The binder covers a patch of a phage tail protein from Eubacteriales where nonpolar strand residues lie among loops bearing both charged and hydrophobic side chains. It is a nanobody, numbered sequentially along its chain, and it meets this surface with its three CDR loops and part of its framework. All structures and outcomes here are computed, and none has been measured.

Target: MAEKRSAFLLFIDTNPKTEANLYALVGDGVTELSIAYNPQTATNQYIHQDTATTEITGYQPNAPVTAQVIKGDPAFKFINGMRKALPVLSDAYTSVVMVDVFETPESANTYKAQRQQVSIQIDSYGGPASDPLSIGYTINWRGDSEQGSFNVETKTFTAGTTDAMEL

Starting nanobody: QVQLVESGGGLVQAGGSLRLSCAASGFTDRILVDYWYRQAPGKEREWVAAIDPSGDMTRYADSVKGRFTISRDNAKNTVYLQMNSLKPEDTAVYYCNVLVVTALMDVTFYWGQGTQVTVSA

Each mutant is made from, and compared with, the best design so far, called the incumbent. Mutations are always in the binder.

## Mutant 1: V107L

Val107 in CDR3 rests against the target's Leu25 and Val152. With leucine there, predicted affinity is higher, and V107L is carried forward. Leu107 keeps Val152 and trades Leu25 for the target's Phe11. The extra carbon probably lets it reach further into this nonpolar patch.

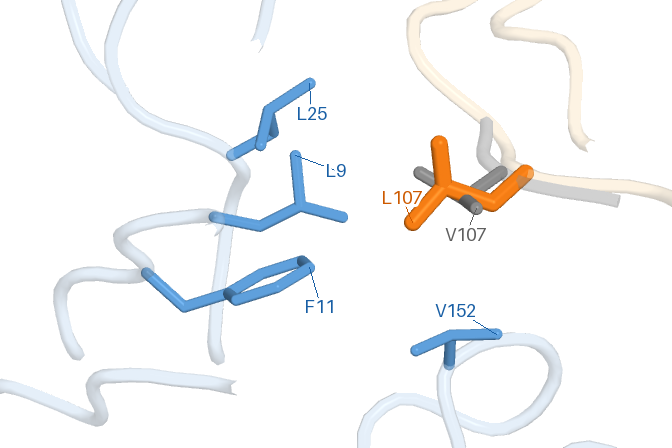
V107L beside target Leu9, Phe11, Leu25 and Val152, with the old side chain gray, the new one orange and target residues blue. In every panel, a dashed line is a polar contact in that particular model; only those that persist from model to model count as bonds in the text.

## Mutant 2: M105R

Met105 in CDR3 lies against the target's Asp73 and Pro74, and its backbone hydrogen-bonds to Lys155. Arginine leaves predicted affinity about the same, so the incumbent stays. Arg105 retains those contacts, adding salt bridges to target Asp28 and Asp73 and a hydrogen bond to the Gly27 backbone. The cost of stripping water from the charges may cancel the gain.

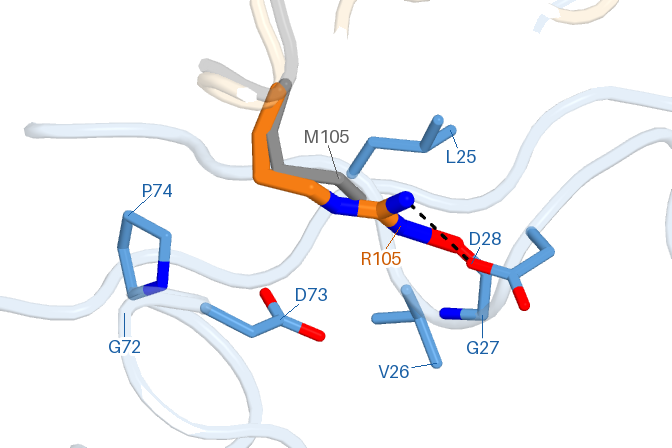
M105R with target Gly27, Asp28, Asp73 and Pro74.

## Mutant 3: R30T, T108Y, F109H

Arg30 in CDR1 forms a salt bridge and a hydrogen bond with target Asp28. In CDR3, Thr108 grazes the target's Glu153, while Phe109 contacts its Asn109, Tyr111 and Val152. The calculation rates the mutant level with the incumbent, and it is set aside. Thr30 has no lasting contact and Tyr108 remains peripheral, but His109 hydrogen-bonds to target Asn109, Tyr111 and Glu153. A loss in one loop may offset a gain in the other.

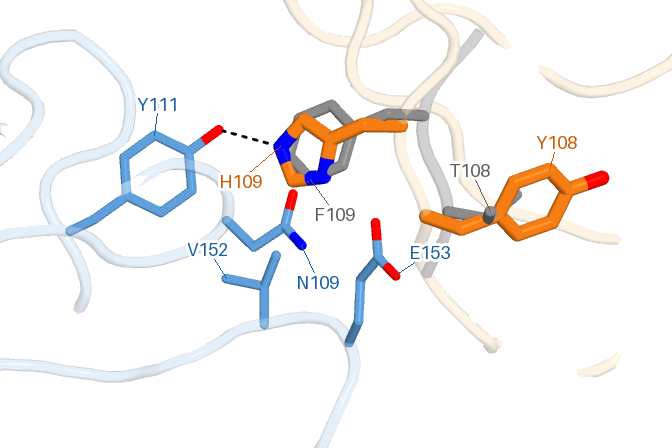
F109H and T108Y with target Asn109, Tyr111, Val152 and Glu153.

## Mutant 4: D52V, M105V, L107W

Asp52 in CDR2 touches target Phe102, Met105 lies on Asp73 and Pro74, and Leu107 meets Phe11 and Val152. This combination is strongly disfavored by the calculation, which finds no reliable binding arrangement. Tryptophan may be too large for the leucine's place, though either valine could contribute.

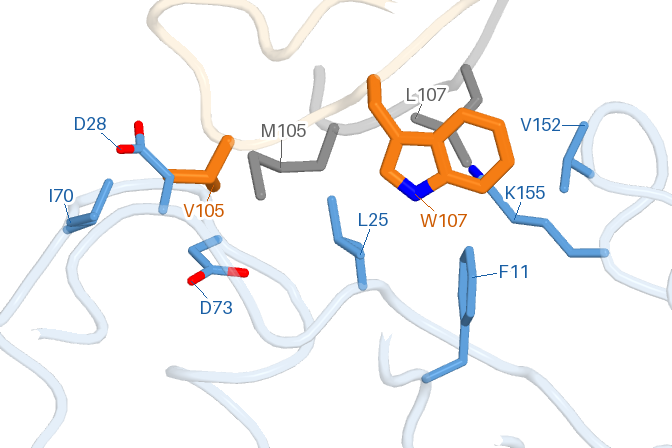
L107W and M105V near target Phe11, Leu25, Asp73 and Val152.

## Mutant 5: M57W

Met57 in CDR2 spans the target's Lys4, Ser6, Ala7 and Phe102. Predicted affinity is far lower with tryptophan. Trp57 touches target Arg5 and Ala7 but leaves Phe102, suggesting that the broad, rigid ring cannot settle where the chain did.

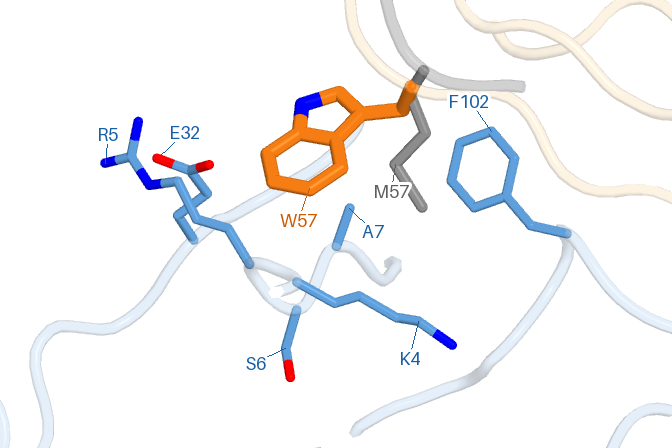
M57W among target Lys4, Arg5, Ser6, Ala7 and Phe102.

## Mutant 6: L32M, I51L, R59Y

Leu32 in CDR1 sits on target Leu9 and Gly29. In CDR2, Ile51 only brushes target Phe102, whereas Arg59 lies against it, pairs with Glu103 and hydrogen-bonds to the Lys4 backbone. The mutant is inferior by the score. Met32 exchanges Leu9 for Asp28, Leu51 stays marginal, and Tyr59 keeps only Phe102. The lost nonpolar contact and the lost polar bonds are both plausible causes.

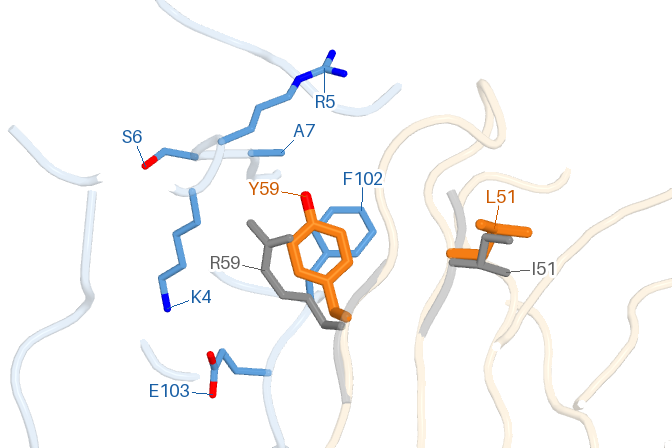
R59Y and I51L near target Lys4, Phe102 and Glu103.

## Mutant 7: I51F, R59F, L107Y

Aromatic rings replace Ile51, at the fringe of target Phe102; Arg59, bonded to target Lys4 and Glu103; and Leu107, on target Phe11 and Val152. Together they are expected to hurt badly, and the nanobody cannot be placed with confidence. Crowding at 107 is a possible cause, inseparable here from the CDR2 mutations.

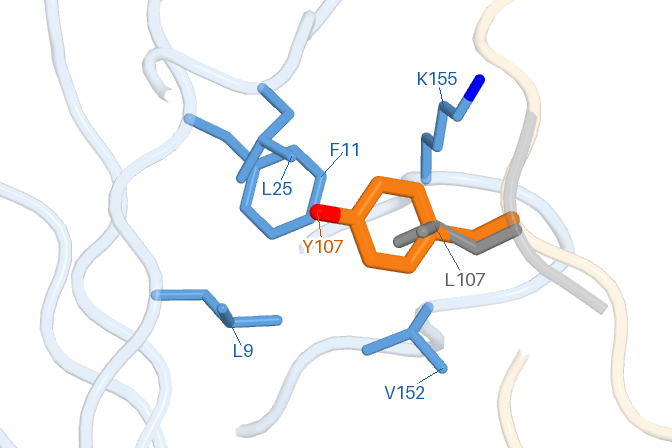
L107Y beside target Leu9, Phe11, Leu25 and Val152.

## Mutant 8: L107H

Here only Leu107, the partner of target Phe11 and Val152, changes. The calculation heavily disfavors histidine and yields no dependable complex. A polar ring probably suits this hydrophobic spot in neither shape nor chemistry.

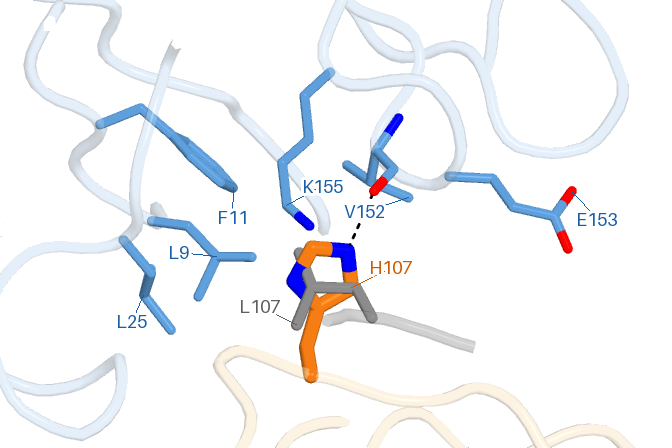
L107H beside target Phe11, Leu25, Val152 and Glu153.

## Mutant 9: R30Y

Tyrosine replaces the arginine paired with target Asp28. The result is far inferior by the score. Tyr30 lies instead on the target's Val30 and Thr31. Mutant 3 gave up the same salt bridge without a net penalty, so either its other mutations compensated or the ring brings a cost of its own.

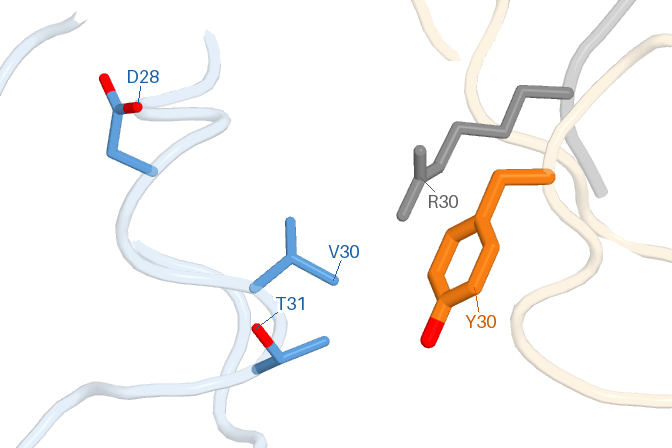
R30Y with target Asp28, Val30 and Thr31.

## Mutant 10: D52Y, T108E, F109M

Asp52 touches target Phe102, Thr108 skims Glu153, and Phe109 covers the target's Asn109, Tyr111 and Val152. Predicted affinity is much lower for this mutant. Tyr52 adds target Val30, but Glu108 finds no stable partner. Met109 loses target Tyr111, as does the hydrogen bond from binder Tyr35. Weaker contact with Tyr111, or an acid placed near Glu153, may be responsible.

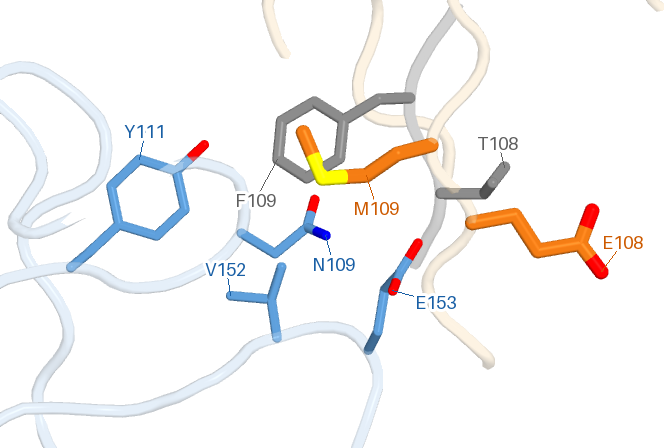
F109M and T108E with target Asn109, Tyr111, Val152 and Glu153.

## Mutant 11: M57I, T108Y, F109H

Met57 stretches from the target's N-terminal residues to Phe102, Thr108 is at the edge of Glu153, and Phe109 rests on target Asn109, Tyr111 and Val152. The calculation favors this mutant, which becomes the incumbent with all three mutations. Ile57 touches only Phe102, and Tyr108 makes little contact. His109 again hydrogen-bonds to target Asn109, Tyr111 and Glu153, while binder Tyr35 regains its packing on Tyr111.

Histidine plausibly suits this polar rim by combining a flat ring with hydrogen bonding. Yet mutant 3 had the same CDR3 mutations and only tied. Keeping Arg30, introducing Ile57, or both could account for the difference.

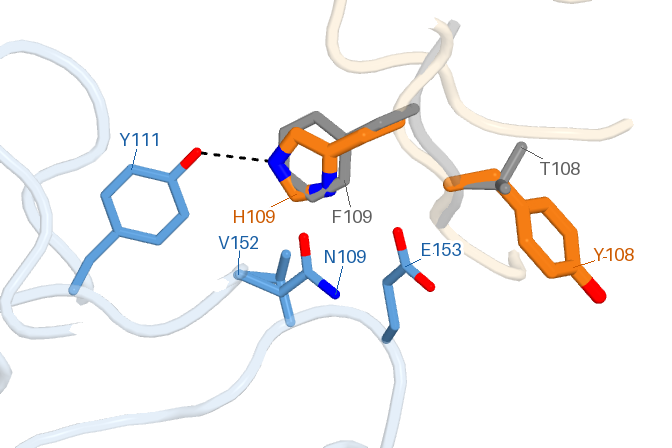
F109H and T108Y beside target Asn109, Tyr111, Val152 and Glu153.

## Mutant 12: L32H, D52R, I57L

Leu32 contacts target Leu9 and Gly29, while Asp52 and Ile57 both meet Phe102. These mutations are expected to hurt severely. The contacts survive and His32 adds target Val30, but Arg52 brings a positive charge close to target Arg5. Binder Met105 also loses its hold on Pro74 and Lys155. Repulsion is a reasonable suspect, though it is not tested alone.

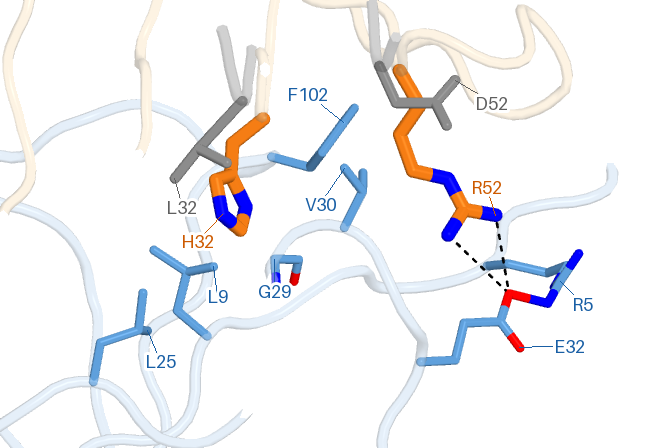
L32H and D52R near target Arg5, Leu9, Gly29 and Phe102.

## Mutant 13: D56I, I57V, L99G

In CDR2, Asp56 touches target Lys4 and Ile57 touches Phe102; in CDR3, Leu99 lies on the target's Val101. By the score, the mutant is greatly inferior, and no credible binding geometry emerges. Glycine may leave a cavity and loosen CDR3, while the other mutations remove a charge near Lys4 and trim a side chain beside Phe102.

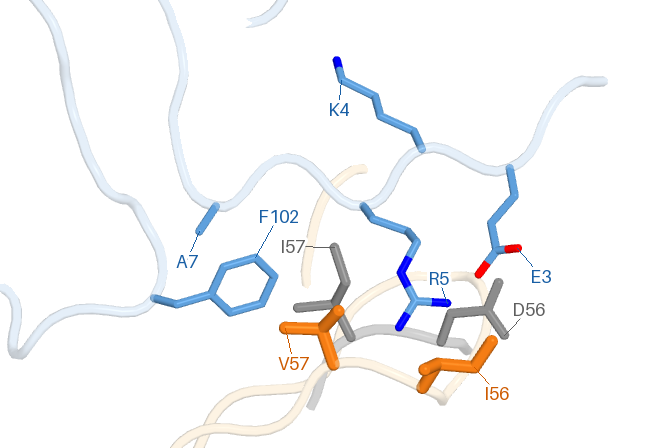
I57V and D56I near target Lys4, Arg5, Ala7 and Phe102.

## Mutant 14: D56S, A103R, H109Q

Asp56 meets target Lys4, Ala103 in CDR3 hardly reaches Lys71, and His109 bonds to the target's Asn109, Tyr111 and Glu153. Predicted affinity is lower after these changes. Neither Ser56 nor Arg103 holds a contact. Gln109 keeps the hydrogen bond to Tyr111 and the backbone bond to Glu153 but loses the ring's packing and its other bonds, which may explain part of the decline.

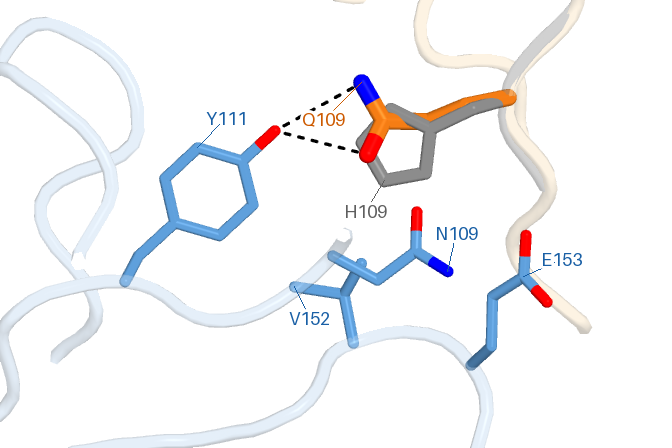
H109Q with target Asn109, Tyr111, Val152 and Glu153.

## Mutant 15: L32N, I51V, L107N

Leu32 covers target Leu9 and Gly29, Ile51 is marginal to Phe102, and Leu107 now contacts Phe11, Leu25 and Val152. The calculation disfavors the mutant by a wide margin. The nanobody shifts on the target: Asn32 scarcely reaches Leu9, Val51 remains peripheral, and Asn107 has no consistent contact. Asparagine resembles leucine in size, so its polarity is the likelier problem.

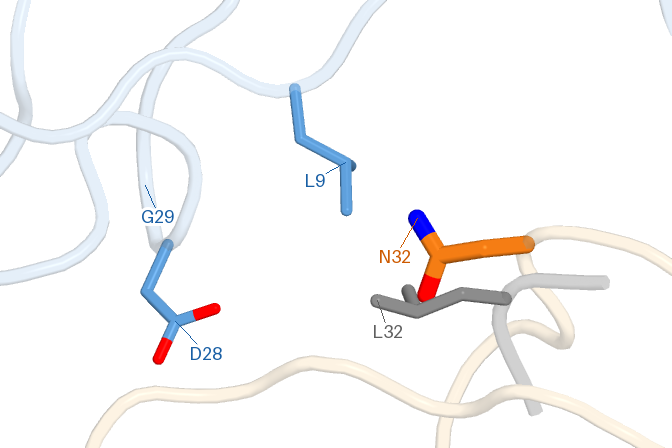
L32N with target Leu9, Asp28 and Gly29.

## What the target wants

The best design is mutant 11, carrying M57I, V107L, T108Y and F109H. Its interface is modelled with confidence, and its predicted affinity is far higher than that of the starting nanobody.

Final nanobody: QVQLVESGGGLVQAGGSLRLSCAASGFTDRILVDYWYRQAPGKEREWVAAIDPSGDITRYADSVKGRFTISRDNAKNTVYLQMNSLKPEDTAVYYCNVLVVTALMDLYHYWGQGTQVTVSA

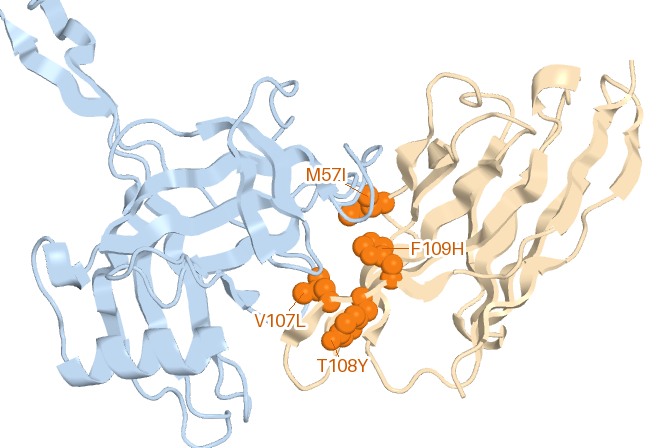
The whole final complex, with the target pale blue, the binder pale orange and the side chains that differ from the start as orange spheres.

The predictions favor aliphatic side chains over the target's nonpolar strands. The clearest case is leucine at binder position 107, against Phe11, Leu25 and Val152: it improves on valine, and every mutant with an aromatic or polar residue there fares far worse. Binder Leu32 and Val101 cover target Leu9 and Leu25, respectively.

The target's loop from Val101 to Pro105 is the other main anchor. It is held by binder Val33, Leu99, the aromatic residues Tyr35, Tyr37 and Trp47, and CDR2, which surrounds Phe102. Position 57 accepts methionine or isoleucine there, but not tryptophan.

At the rim, the predictions favor complementary polar groups: His109 toward target Asn109, Tyr111 and Glu153, Asp106 toward Lys155, and Asp56 beside Lys4. The evidence is weaker here, since these residues are never changed alone. Arg30 and Arg59 seem worth keeping, although their salt bridges are absent from the final model.

The predictions argue against tyrosine at 30, glycine at 99 and a positive charge near target Arg5, the last two only as parts of combinations. Extra salt bridges, as Arg105 shows, need not raise predicted affinity.